User: How can a binder cover a nonpolar helical patch bordered by positively charged lysines and arginines? My target is a 3-phosphoshikimate 1-carboxyvinyltransferase domain protein from Leptospira.

Target: MIPKKTKLKSREIEVPGDKSLSHRSVLFAALSKGKSKVTGFLEAEDPLNTMSAFAKLGLKVQKVKPGEYEFESPGKNKLVSPNVDLDFGNAGTGIRLSAGLICGLPGINATLTGDNSLKKRPMGRIIKPLSSMGASIVGLGEKETAPLKIEGKN

Starting 90-residue minibinder: GEILELDVFLMPHEWFEDEDGNEYVEMLALAQDPEDEDDYYEYILAWNIEKKKFFFKKEDTGELIEVEGKSNTDRGFRVIAKIDKDLHDN

Here is the predicted structure of the unmutated complex.
């Protein structure tokens, strides 16, 4: 596979109604200090849950109109630990992508959870690779399931 | 060839098995631009579960090419992925 270059600093991100790209646009905006504009955002429950989760990490979110959002991030080094569990509902894609990214954020402690269906899904394929490579992530449920607890180091 | 070192955030998102029964975790990798810390490049890596090794997945053929990865432990979890420059630029 040839690497695909995506430039986040352009401050404008078009994600034409795509669920996967909509999740990624939130993650990209959170990592990039300053303002970002996303157009074509898929306003389904799953990407909206990811957006809400990163708002609790300090990403400022402003809906401009349906499918169009402005984000403002303090930058990856200035996001904050949330004071509530991050609820991904039934969003398998959202919790998996977010778990990996949050493990890389300095000083961030977070618990990622979801609905009853999501909490039954095996997360060992997420937890084991990340933890074996040095991330502090554990499953609080039976057999390595959500809620996922991530502990950052200062 | 020349080796690029990419400091990446890894985001596991899918799981797959090849024809020989090898199991992989497919990961999105966001590599920070060394010239502009607010810019990122996106790659797809595969982690072989048994061998505990990273592979770069070629988009056009699906071929898996081993790449070296080392954990970056300064703060949280990141990986330094070493990728042949020819793979990066193509």

Model: It has to bury hydrocarbon while leaving those charges paired or solvated. The structures and binding effects here are all computed, so experiments might show something different. Each step is compared with the incumbent, the best design so far.

User: Should I prioritize Y43W?

Model: No, predicted binding falls. Binder Y43, on strand 3, has no lasting contact. Tryptophan reaches target P3, but binder E14 loses its salt bridge to target R96, which may outweigh that gain.

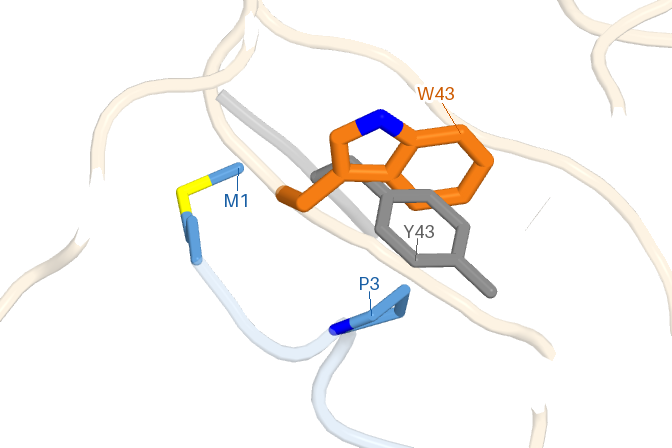
Y43W beside target M1 and P3, with the old side chain gray, the new orange and target residues blue. Each close-up shows one of several predicted models, with close polar atoms joined by dashes; the description keeps to bonds found in a majority of the models.

User: Can D39W be regarded as beneficial?

Model: No, it is predicted to be inconsequential. The strand 3 aspartate touches target K7 and K9, hydrogen-bonding to the latter's backbone. Tryptophan instead lies along target K5, T6 and K7, apparently an even trade.

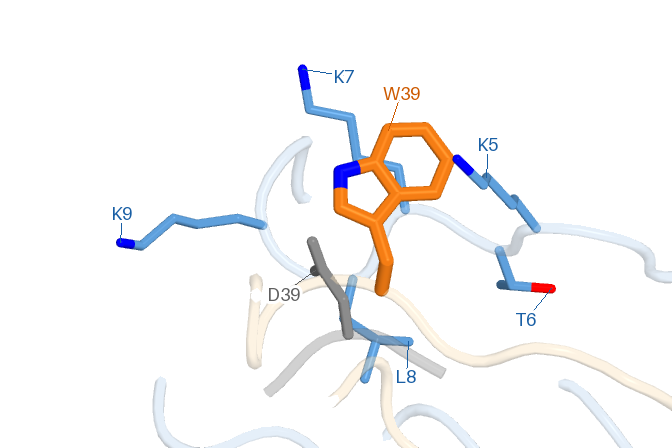
D39W with target K5 through K9.

User: Does the M11D variant hold on as well as the incumbent?

Model: No, its modelled hold is weaker. On strand 1, methionine nestles against target L97, G100 and L101. Aspartate pairs with target R24 instead, and the binder shifts. The salt bridge probably cannot repay the lost nonpolar packing.

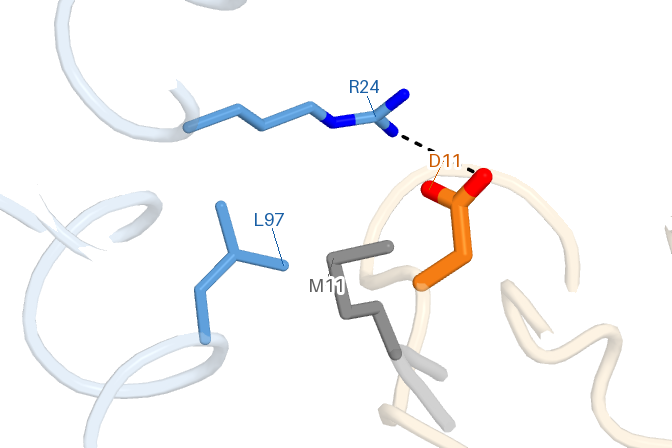
M11D near target R24 and L97, with the old binder laid onto the new pose.

User: Is L10S with Y41W worth prioritizing?

Model: No, predicted binding falls sharply. Binder L10 on strand 1 ordinarily meets target M133, and binder Y41 on strand 3 meets target K5. The variant cannot be placed reliably, so its contacts are unknown, and neither replacement can be blamed alone.

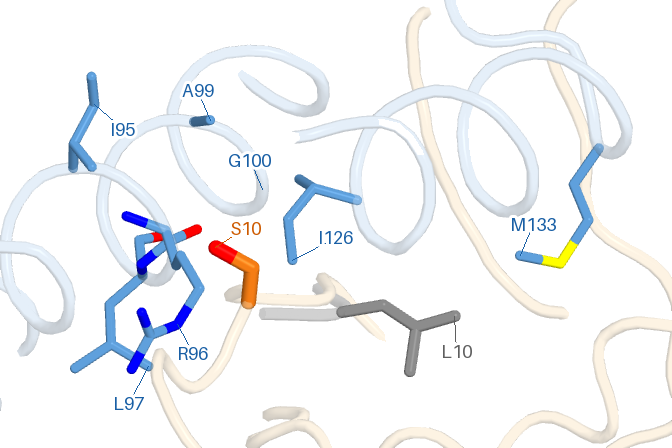
L10S laid onto the earlier pose, near target L97, I126 and M133.

User: Does P12F benefit engagement?

Model: No, it is computed to be detrimental. The strand 1 proline fits against target I126 and L130. Phenylalanine keeps the former and meets target R96, but neighboring binder H13 loses its backbone hydrogen bond to that arginine. The larger ring may displace the strand.

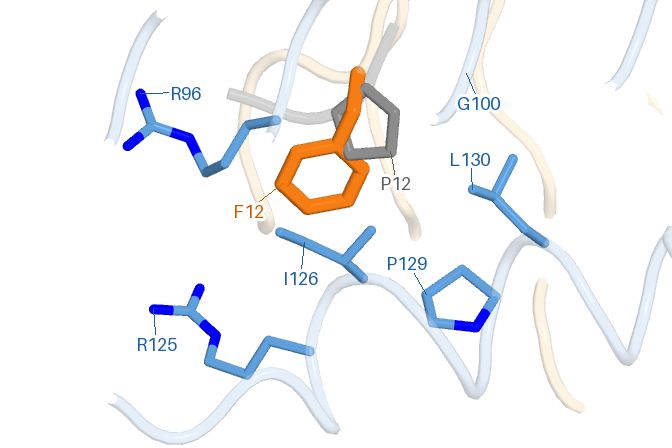
P12F among target R96, I126 and L130.

User: Does D36Y preserve the hold?

Model: Yes, it is expected to hold about as well. This binder loop trades a salt bridge with target K9 for a glancing contact with target K7, suggesting that the bridge is dispensable.

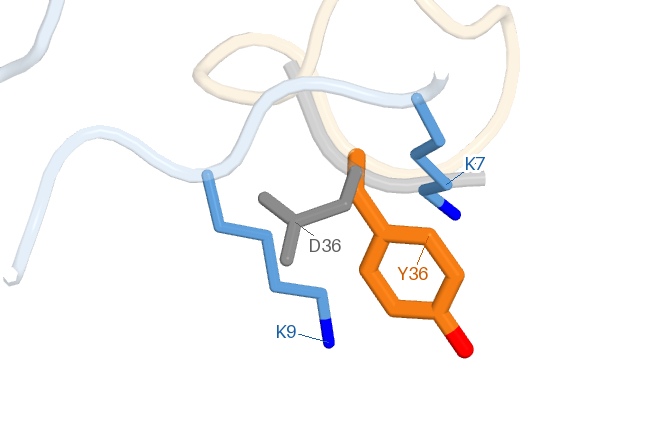
D36Y beside target K7 and K9.

User: Should F54A get priority?

Model: There is no particular reason, as predicted binding is about unchanged. Shortening this strand 4 side chain removes its contact with target M133. Binder M27 picks up that methionine, perhaps compensating.

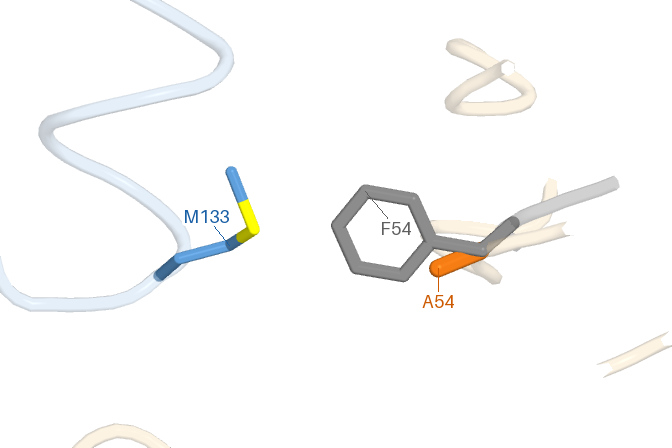
F54A beside target M133.

User: Would you call D39E beneficial?

Model: Yes, predicted binding improves, making this the new incumbent. The strand 3 acid gives up its contacts with target K9 and forms a salt bridge with target K7. Binder D38 also pairs with target R11. Since tryptophan brings no gain here, negative charge with longer reach may be what helps.

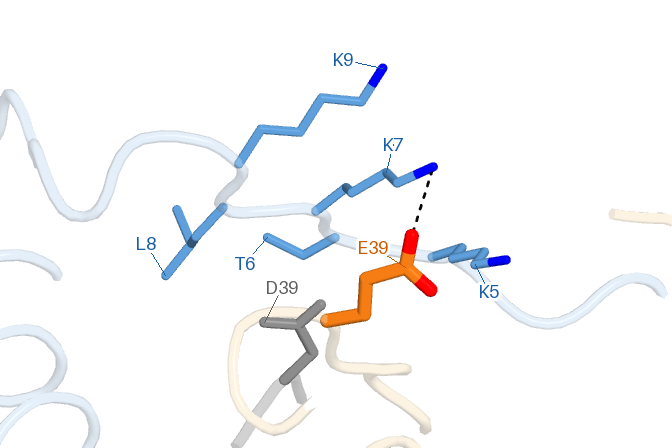
D39E with target K5 through K9.

User: Does the hold survive adding D89S?

Model: Not fully, it weakens in the prediction. The aspartate on the binder's helix has no steady partner, and serine only grazes target M1 and I2. These contacts do not explain the decline.

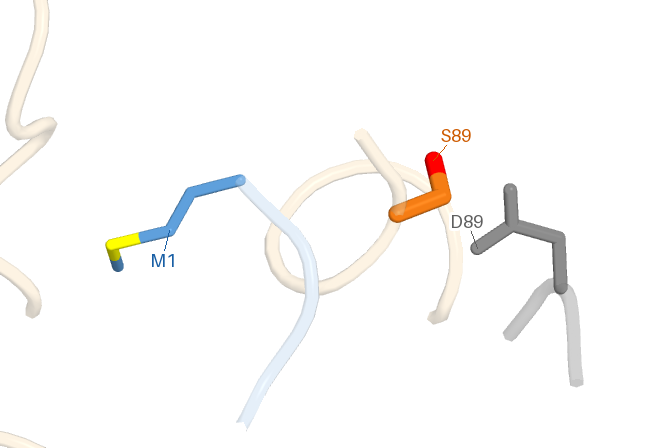
D89S near target M1, with the old binder laid onto the new pose.

User: Should I favor L87E when choosing binders to make?

Model: Not especially, since computed binding stays much the same. Neither side chain at this helix position engages the target steadily. Elsewhere, binder E42 loses its salt bridge to target R24, while binder D38 gains a hydrogen bond to target S10.

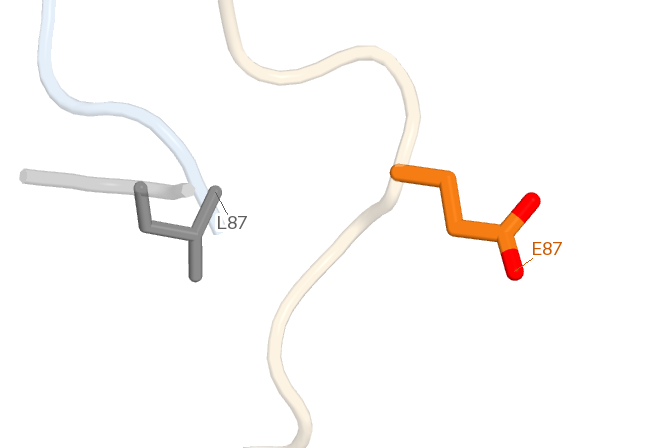
L87E with the old binder laid onto the new pose and no target residue close enough to draw.

User: Is E37R good for engagement?

Model: No, it is predicted to hurt. The loop glutamate brushes target S32, whereas arginine finds no lasting partner. Repulsion from nearby target lysines is plausible, though the contacts do not establish it.

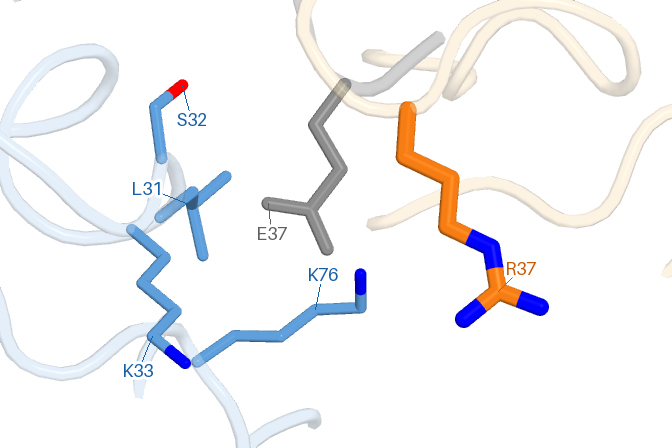
E37R near target S32, K33 and K76.

User: With S71I and R75N together, does the binder hold on as well?

Model: Yes, and even better in the model, so both join the incumbent. On strand 6, serine's backbone hydrogen bond with target M133 gives way to isoleucine packing against that residue, a reasonable nonpolar match. The loop arginine has no steady contact in the outgoing incumbent, while asparagine lightly touches target G104, P106 and N154. Their contributions cannot be separated.

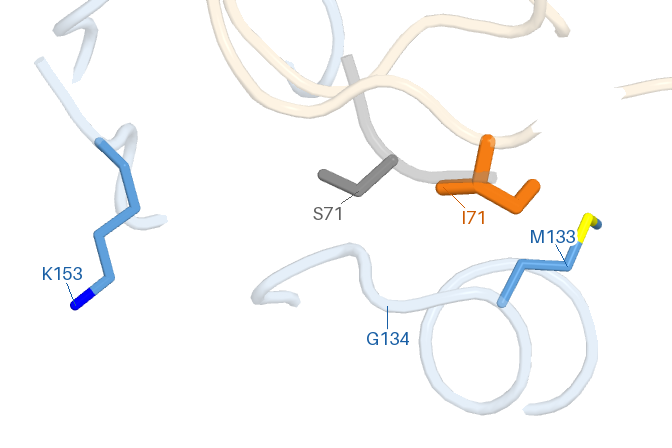
S71I beside target M133, G134 and K153.

User: Does L28Y deserve priority?

Model: Yes, predicted binding rises, and the replacement is carried forward. On strand 2, the incumbent's leucine contacts only target R24, while tyrosine spans target R24 and L97. Binder L10 and P12 also gain backbone hydrogen bonds to target L101 and L97, respectively. A ring with a polar tip may suit this boundary between charge and hydrocarbon.

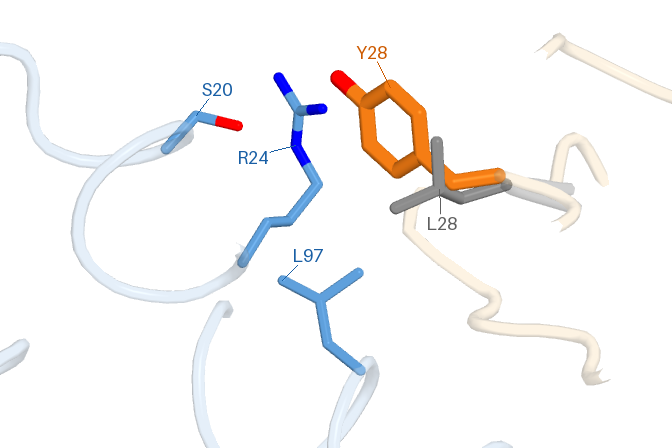
L28Y among target S20, R24 and L97.

User: Can M11W count as beneficial?

Model: No, it is strongly detrimental in the prediction. Methionine here touches target L27, L97 and L101, while tryptophan meets target L97 and G100. Both strand 1 backbone bonds from the previous step disappear. Given the aspartate result too, this spot seems to need a slender nonpolar side chain.

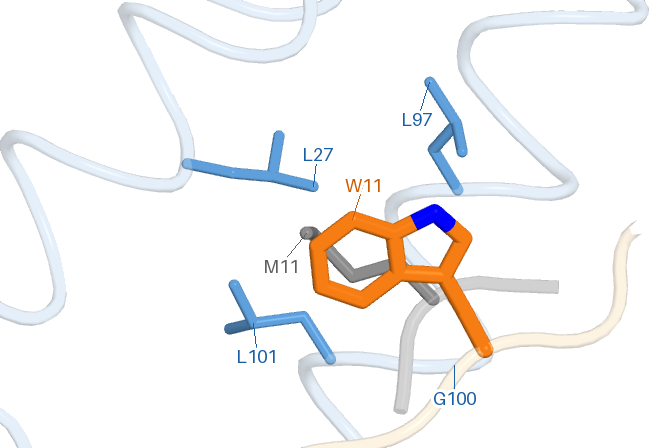
M11W among target L27, L97, G100 and L101.

User: Does F9L with Y40F keep the incumbent's grip?

Model: No, the expected grip is far weaker. On strand 1, leucine retains target L31 and G104 but loses phenylalanine's contacts with target K76, L101 and L105. On strand 3, binder position 40 leaves target F28, meets target S10 and L31, and forms a backbone bond with target L8. Reduced aromatic packing may matter, but this step isolates neither replacement.

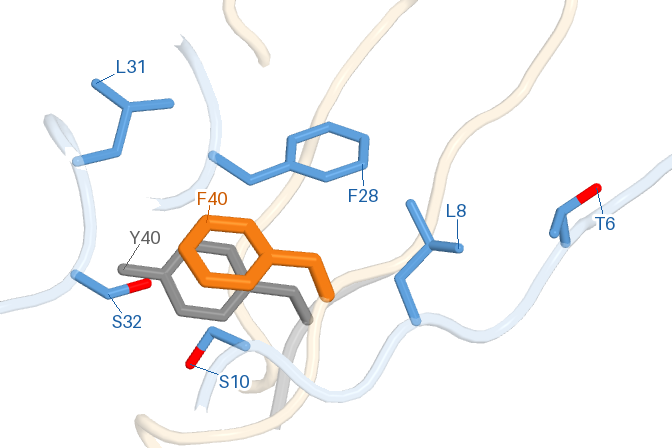
Y40F near target L8, F28, L31 and S32.

User: Which design is best overall?

Model: The one carrying L28Y, D39E, S71I and R75N, predicted to bind far better than the start: GEILELDVFLMPHEWFEDEDGNEYVEMYALAQDPEDEDEYYEYILAWNIEKKKFFFKKEDTGELIEVEGKINTDNGFRVIAKIDKDLHDN

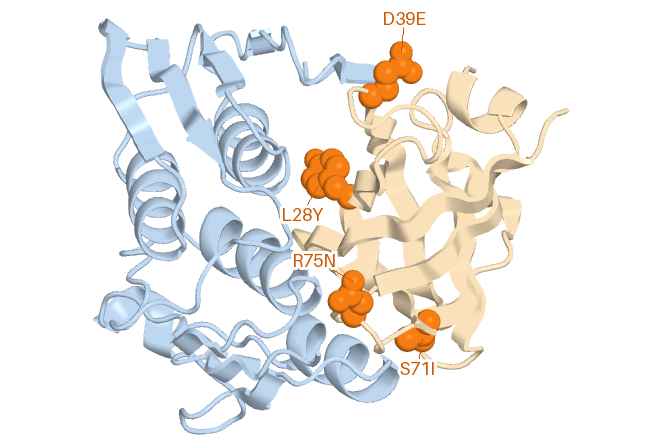
The final complex, with the target pale blue, the binder pale orange and the replaced side chains as orange spheres.

User: What does this target want from a binder?

Model: The predictions favor a closely fitting nonpolar strand 1, with flexible binder M11 against target L27, L97 and L101, and compact binder P12 against target I126 and L130. Around it, they favor tyrosine at binder position 28, glutamate at 39 near the target's lysines, and binder I71 with N75 as a pair. Binder F9, L10, Y40 and Y41 look worth keeping, though that evidence comes from paired replacements, while positions 36, 54 and 87 tolerate the changes tried.

In the binder, they disfavor an acid at 11, bulky rings at 11, 12 or 43, arginine at 37 and serine at 89.